# A minibinder for polyamine aminopropyltransferase

Target, polyamine aminopropyltransferase from Gammaproteobacteria: MSKRFIETLYKTYGQSFIVDEILFESKTDHQHLIIFNNEQFGRVMALDGVIQTTEKDEFIYHEMLTHVPLFAHGNAKRVLIIGGGDGGILREVLRHPEVEHVTMVEIDQAVVDMCKQYFPKHSDGAFDDPRVNLVIDDGVDFIVNNTELYDVIISDSTDPEGPGEVLFSSRFYKGCKESLTEGGILATQNGVSFMQIDEVKTTFNRFEGLFTDRWFYAAPVPTYIGGIMTLAWGTDNEALRQQSVEEIRERFTQSNIKTRYYTPELHVASFALPQYVVDVLK

Starting binder: GYEAMMDKAEGVADRRFAIEVPLVKDPSLTRAQREQLIAEYKRLMAELKQTFEDNIATSDDPEERQYVRQMKSEVMAMYDKSAAHYEAQL

The predicted pose of the binder on its target:
Amino acid sequence: MSKRFIETLYKTYGQSFIVDEILFESKTDHQHLIIFNNEQFGRVMALDGVIQTTEKDEFIYHEMLTHVPLFAHGNAKRVLIIGGGDGGILREVLRHPEVEHVTMVEIDQAVVDMCKQYFPKHSDGAFDDPRVNLVIDDGVDFIVNNTELYDVIISDSTDPEGPGEVLFSSRFYKGCKESLTEGGILATQNGVSFMQIDEVKTTFNRFEGLFTDRWFYAAPVPTYIGGIMTLAWGTDNEALRQQSVEEIRERFTQSNIKTRYYTPELHVASFALPQYVVDVLK
Amino acid sequence: GYEAMMDKAEGVADRRFAIEVPLVKDPSLTRAQREQLIAEYKRLMAELKQTFEDNIATSDDPEERQYVRQMKSEVMAMYDKSAAHYEAQL
Repeated sequence: MSKRFIETLYKTYGQSFIVDEILFESKTDHQHLIIFNNEQFGRVMALDGVIQTTEKDEFIYHEMLTHVPLFAHGNAKRVLIIGGGDGGILREVLRHPEVEHVTMVEIDQAVVDMCKQYFPKHSDGAFDDPRVNLVIDDGVDFIVNNTELYDVIISDSTDPEGPGEVLFSSRFYKGCKESLTEGGILATQNGVSFMQIDEVKTTFNRFEGLFTDRWFYAAPVPTYIGGIMTLAWGTDNEALRQQSVEEIRERFTQSNIKTRYYTPELHVASFALPQYVVDVLK
Repeated sequence: GYEAMMDKAEGVADRRFAIEVPLVKDPSLTRAQREQLIAEYKRLMAELKQTFEDNIATSDDPEERQYVRQMKSEVMAMYDKSAAHYEAQL
């Protein structure tokens, strides 16, 4: 009889995975982390009953969250990553030859160490790149106290849940705005639009007054269930989202970056949102 | 009610952030100017604390009161940490 992991992200709806082998499990009074093998997805990591990443589908999320803002900017030299302790975003950022410096802020060194051990291809040696400055800190504390400027900020951090989340989230986005160079881009993970439409609306409202151009783009990530994962986009340079496929393709071709999901066509098309999402962006 | 409390808390947070920006990013501030901004920061934190306490004192919903008590604890701890950080920079 095959044991199953049952995701508990949504009260009334969820996915399950056959657990072929448990590779790591740590359960304390405060958290439950599990890493297991699955034939379809390879190694799967779940935290407190919620899928965080898998070996076989991570490229979709990491490529889209990274390459859209970087190719849209076209000359990002300094990049800040908040969260992303598995190293997938870091791996993709470092593929851009114009990138001279990457700061990555992760709250827990143990997350980075665990991912290097159990998901080595996520980072694929990226943490050893001399351009990388790994900072162990709270993301809100870091960004509010940050004095450096970045061309692109990528947040792969879930918002705090529970009391005060609105105040923590607002402070975070304002800190990100104050840390961007003129015309820089903030890209951040958001919600699966059908299941978490309130997250889309909330983020859109939080970007009001911070960014001249506030929008979302989308990627279908198999293990972030419910359809379309949205990624939030903020910049004061409205032209960056309006670039043609041909403009993006020229940069992509010149970079010599090889991707498994991202294409210049998908880059441009991913900003086209379903009507029910557009209806909450008012 | 709770919605009014949150509107007020967000307004205080906006004013607090406006104080934080120069404290972090303006190297030309004198020590006296920094001390003045830190004092104003602390005054806003007292206003925020009172905003939470007023809701707790008037709410008839035990679950709301518990939720706001936890919010007060977490938010005030974050802001107290920031104030200590700014003072250490003097």

Every structure and effect described here comes from computation, not measurement.

## The charged contacts and target Asn145

Round 1 changes binder Glu20 to Asn, Glu74 to Gln and Lys81 to Arg. With these in place, predicted engagement is far worse than for the starting design. Glu20 and Lys81 form salt bridges with target Arg171 and Asp141, while Glu74 only grazes target Pro163 and Phe168. The variant cannot be placed reliably. Losing the charge at 20 is a plausible cause, but the swaps are not tested separately.

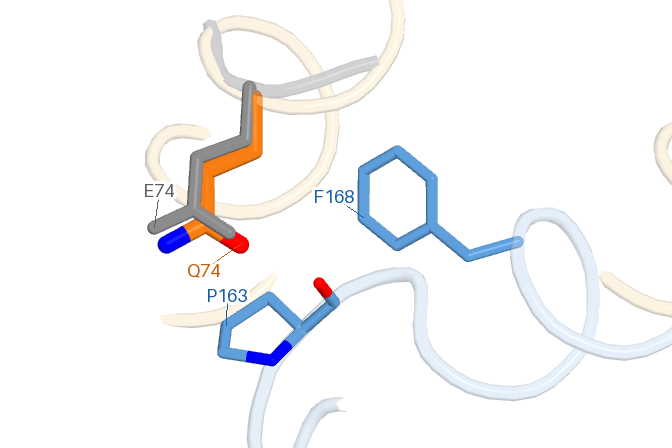
Glu74 to Gln near target Pro163 and Phe168, overlaid on the earlier pose, with the old side chain gray, the new one orange and target residues blue. In every panel, a dashed line is a polar contact in that particular model; only those that persist from model to model count as bonds in the text.

In round 2, if the binder is given Ser82 to Gln, it is predicted to bind better. On helix 3, Ser82 hydrogen bonds to target Arg171, whereas the longer Gln reaches target Asn145, an apt amide partner. Binder Lys25 also gains a hydrogen bond to the backbone of target Asn146. This variant becomes the current lead.

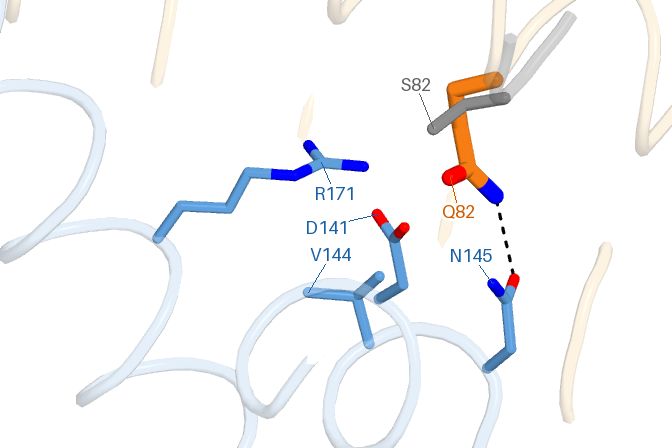
Ser82 to Gln, with target Asp141, Val144, Asn145 and Arg171.

## The patch around target Pro163 and Leu167

Should round 3's Ala9 to Val, Ala13 to Leu and Phe17 to Leu be made in helix 1, predicted recognition will deteriorate sharply. Ala9 rests on target Leu167, Ala13 lies near Leu167 and Lys174, and Phe17 covers target Lys174, Gly175 and Glu178. No dependable complex emerges. Larger side chains may crowd the alanine sites, or Leu may cover less than the flat ring does.

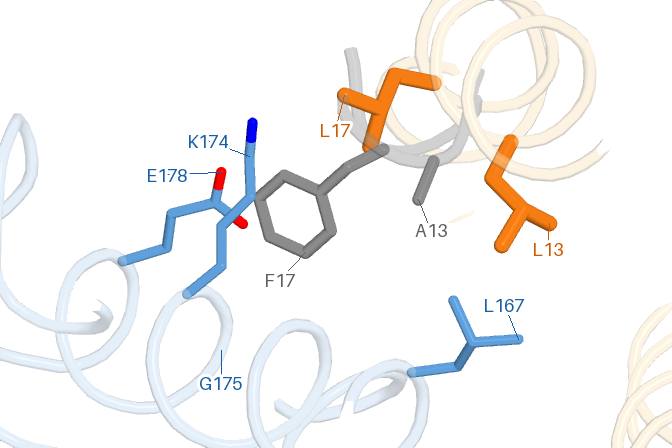
Phe17 to Leu and Ala13 to Leu, with target Leu167, Lys174, Gly175 and Glu178.

Round 4, binder Val75 to Pro, is a large predicted loss for binding. Val75 sits against target Leu167 and Phe168, and with Pro the binding mode becomes uncertain. Proline lacks the backbone NH that a helix needs, so it probably distorts helix 3 at this hydrophobic contact.

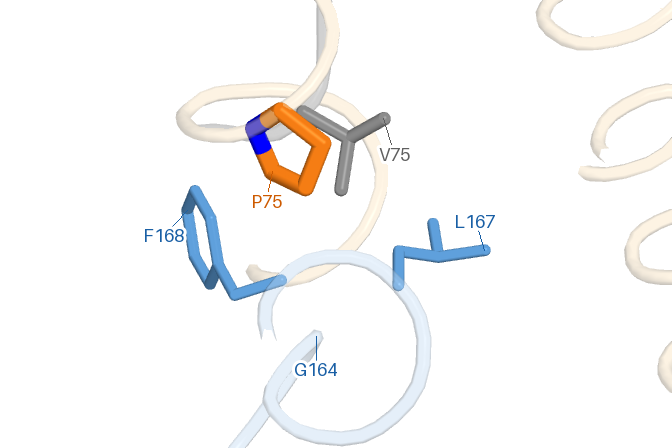
Val75 to Pro, with target Gly164, Leu167 and Phe168.

Round 5's variant, with Glu20 to Gln, Met71 to Glu and Lys81 to Ala, is expected to bind far less strongly. The swaps remove the charges that pair with target Arg171 and Asp141, and put a carboxylate where Met71 lies against target Pro163 and Gly164. Any of these could explain why no credible pose is found.

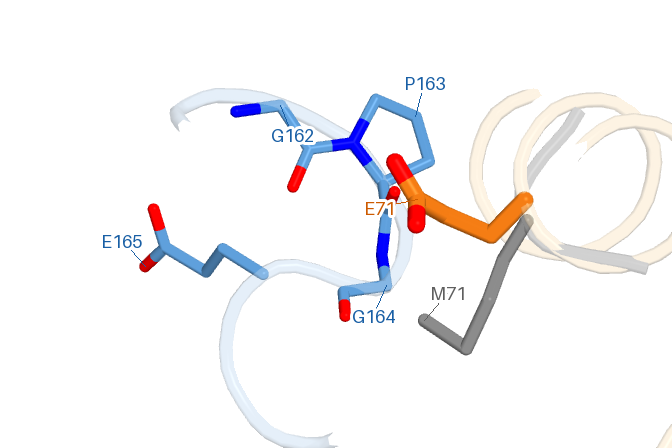
Met71 to Glu, overlaid on the earlier pose, with target Gly162, Pro163, Gly164 and Glu165.

## Along the binder's helix 3

For round 6, Tyr86 to Thr, the prediction is a binder that holds the target about as tightly as the current lead. Tyr86 only brushes target Asn145 and Thr makes no lasting contact, while binder Gln82 picks up a hydrogen bond to target Arg171. The ring seems dispensable, and the swap is not kept.

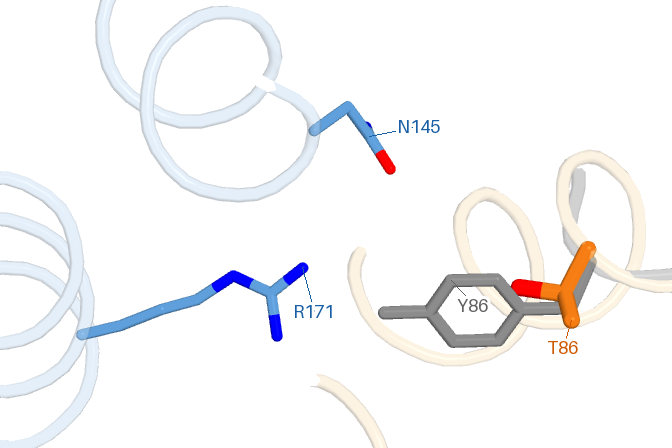
Tyr86 to Thr, with target Asn145 and Arg171.

With round 7's Gln70 to Leu in place, the target is predicted to be engaged about as well as by the current lead. Both side chains lean on target Pro163, which suggests that this contact does not need the amide. The current lead keeps Gln.

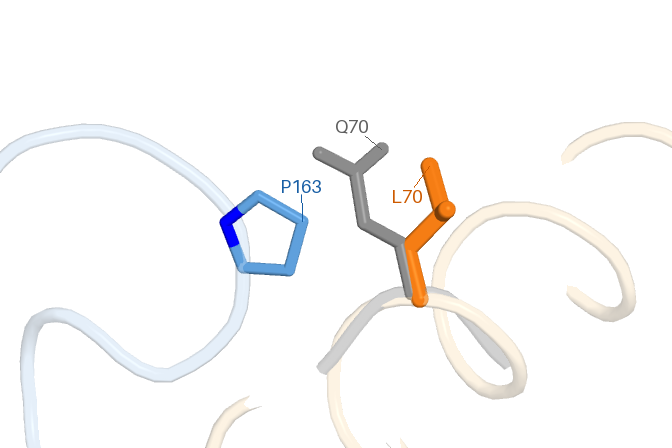
Gln70 to Leu, with target Pro163.

If the binder is given Gln70 to Leu, Glu74 to Leu, Tyr79 to Trp and Gln82 to Glu in round 8, it is predicted to bind far worse. The variant finds no trustworthy placement. Leu70 is harmless alone, so suspicion falls on the others. Glu74 and Tyr79 make only glancing contacts, the latter with target Arg171. At 82, Glu removes the amide that bonds to target Asn145 and adds negative charge near target Asp141.

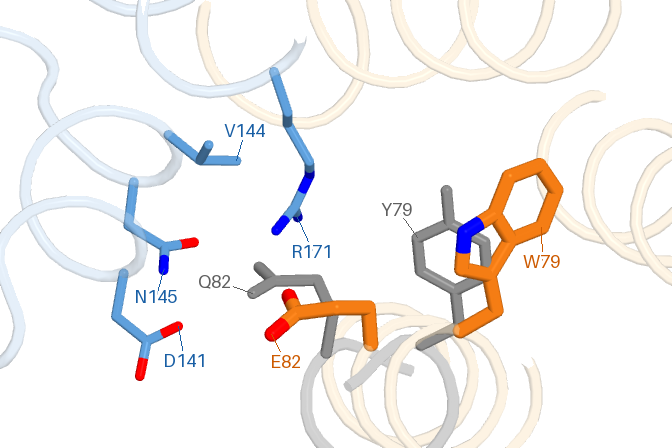
Gln82 to Glu and Tyr79 to Trp, with target Asp141, Val144, Asn145 and Arg171.

## Contacts from the binder's helix 1

Should round 9's Asp7 to Glu, Glu10 to Met, Tyr67 to His and His85 to Arg be made, recognition is expected to improve. Glu10 touches target Val166, while Met covers both Val166 and Leu167, a sensible match for nonpolar surface. Position 7 makes no steady contact either way.

Other contacts weaken. His67 stays on target Pro163 but gives up Tyr's packing and backbone hydrogen bond at Gly162. Arg85 only skims target Asp141 and Asn145, where His packed on Asn145, and binder Met71 leaves target Gly164. Met10 is a plausible source of the gain, though it is not isolated. All four swaps enter the current lead.

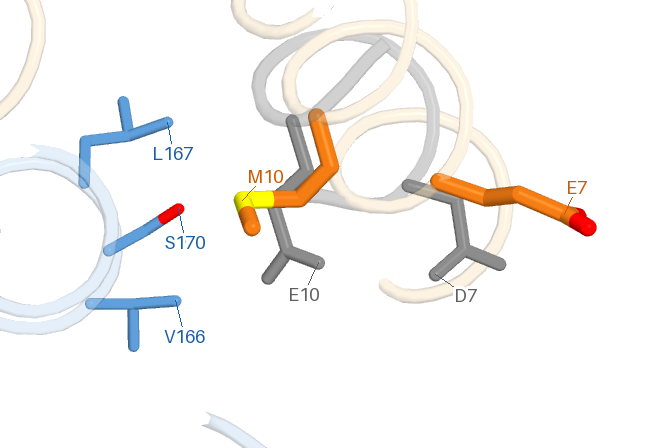
Glu10 to Met and Asp7 to Glu, with target Val166, Leu167 and Ser170.

Round 10, combining Asp14 to Leu, Lys25 to Arg and Gln82 to Phe, is a large predicted loss. Asp14 pairs with target Lys174, Lys25 bonds to the backbone of target Asn146 and Glu178, and Gln82 bonds to target Asn145. Leu and Phe cannot supply such polar links, and Arg has a different geometry from Lys. With no reliable complex, their shares of the loss are unknown.

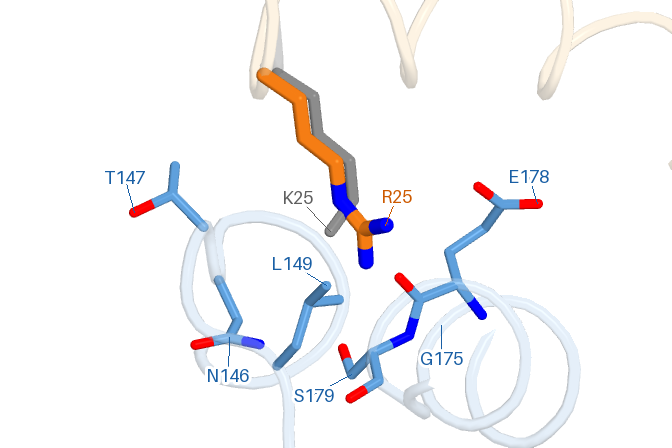
Lys25 to Arg, overlaid on the earlier pose, with target Asn146, Thr147, Glu178 and Ser179 among the residues drawn.

Round 11's Asp14 to Phe variant is expected to bind far less strongly. This swap alone replaces the salt bridge partner of target Lys174 with a bulky, uncharged ring and leaves the pose in doubt. The site appears to favor a small acid, which also fits the result with Leu14.

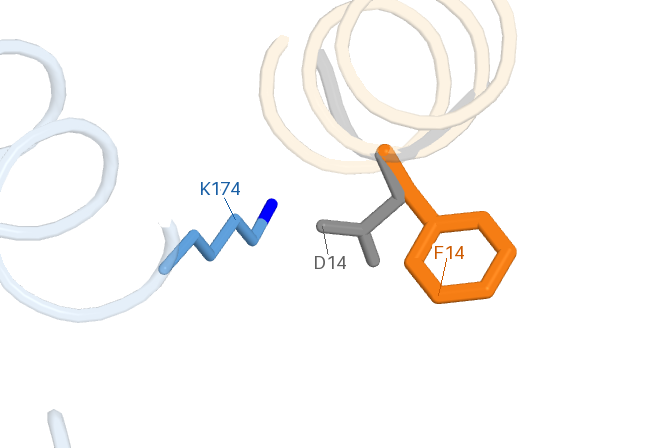
Asp14 to Phe, overlaid on the earlier pose, with target Lys174.

## Helix 3 and its neighbours

For round 12, with Gln70 to Leu, Ala83 to Leu and Gln89 to Ala, the prediction is tighter binding. Position 70 stays on target Pro163, while 83 and 89 make no steady target contact before or after. Elsewhere, binder Phe17 gains packing on target Gly175, and binder Glu74 on target Pro163. Leu70 alone was neutral earlier, and the contacts at the swapped sites do not explain the gain. All three are carried into the current lead.

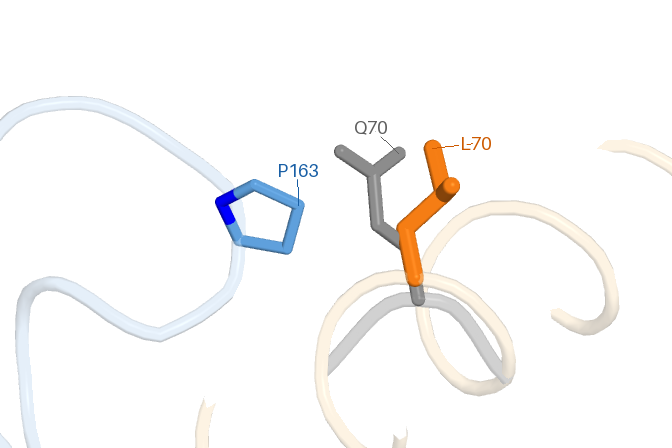
Gln70 to Leu, with target Pro163.

With round 13's Glu63 to Asp in place, predicted engagement is about the same as for the current lead. Neither acid makes steady contact with the target, so shortening the side chain probably matters little. Glu63 stays.

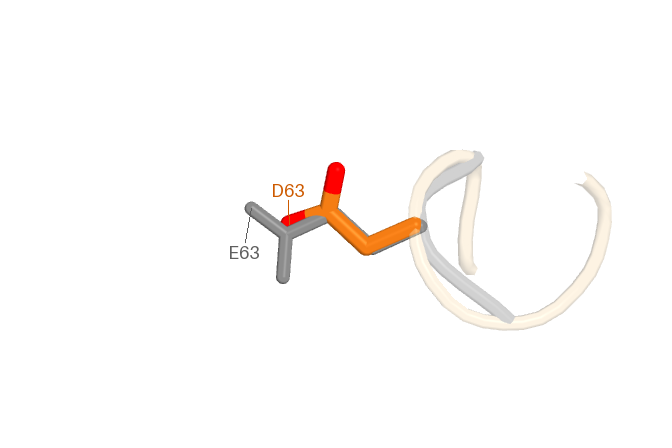
Glu63 to Asp, with no target residue close enough to draw.

If the binder is given Met71 to Phe, Glu74 to Asp, Tyr79 to Asp and Lys81 to Leu in round 14, it is predicted to bind worse. Phe71 contacts target Gly164 instead of Pro163. The shorter Asp74 keeps target Phe168 but loses Pro163 and a hydrogen bond to the Gly164 backbone. Leu81 gives up the salt bridge to target Asp141.

Asp79 does form a salt bridge with target Arg171, which Tyr only grazed, and binder Met78 reaches target Val140. However, binder Arg16 now sits near the like-charged Arg171. The losses seem to outweigh the gains, and the set is dropped.

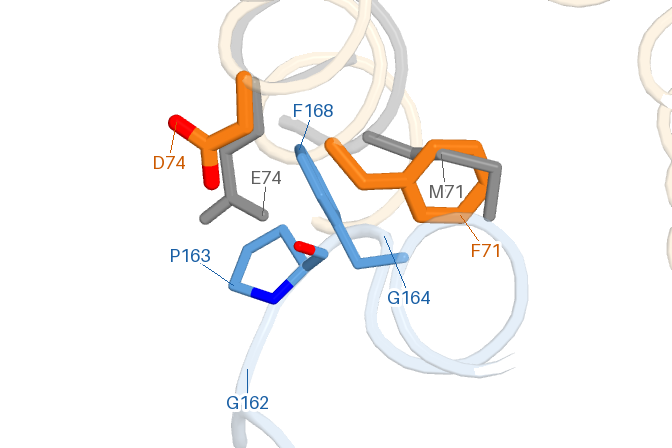
Glu74 to Asp and Met71 to Phe, with target Gly162, Pro163, Gly164 and Phe168.

Should round 15's Glu20 to Lys, Lys25 to Glu, Met78 to Leu and Gln82 to Lys be made, predicted recognition will deteriorate greatly. No convincing pose remains. Lys20 would face the positive target Arg171, and Glu25 cannot donate Lys's hydrogen bonds to the target backbone at Asn146 and Glu178. The other swaps alter Met78's packing on target Phe168 and Arg171, and Gln82's bond to target Asn145. The charge reversals are reasonable suspects, but neither is tested alone.

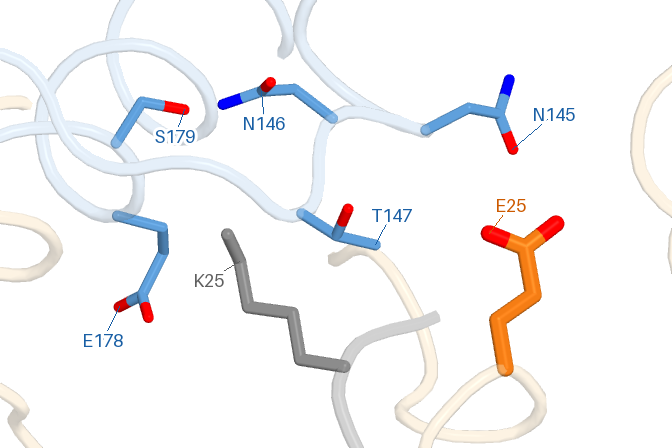
Lys25 to Glu, overlaid on the earlier pose, with target Asn145, Asn146, Thr147, Glu178 and Ser179.

## What the target wants

The best design is the round 12 variant, which also carries the swaps from rounds 2 and 9. Its modelled interface is confident, and it is predicted to bind far better than the start.

Its sequence: GYEAMMEKAMGVADRRFAIEVPLVKDPSLTRAQREQLIAEYKRLMAELKQTFEDNIATSDDPEERQHVRLMKSEVMAMYDKQLARYEAAL

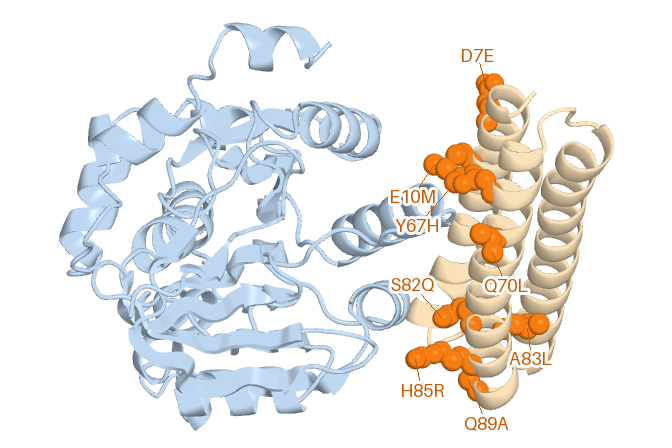
The whole final complex, with the target pale blue, the binder pale orange and side chains that differ from the start as orange spheres.

The predictions favor nonpolar cover for the target's 163–168 stretch. Binder Met6 and Met10 lie on target Val166, binder Met10, Phe52 and Val75 on Leu167, and binder Met78 on Phe168. Binder His67, Leu70, Met71 and Glu74 surround target Pro163, with Glu74 long enough to bond to the Gly164 backbone. Further along, binder Phe17 spreads over target Lys174, Gly175 and Glu178.

Around this, they favor matched polar partners: binder Asp14 for target Lys174, Glu20 for Arg171, Lys81 for Asp141, Gln82 for Asn145, and Lys25 for the backbone of Asn146 and Glu178. Single swaps support Asp14 and Gln82, while the case for the others rests on contacts and combined swaps. Binder positions 63, 70 and 86 tolerate the swaps tried there.

The predictions disfavor proline at binder position 75, bulky hydrophobic residues at 14, and combinations that remove or reverse the paired charges.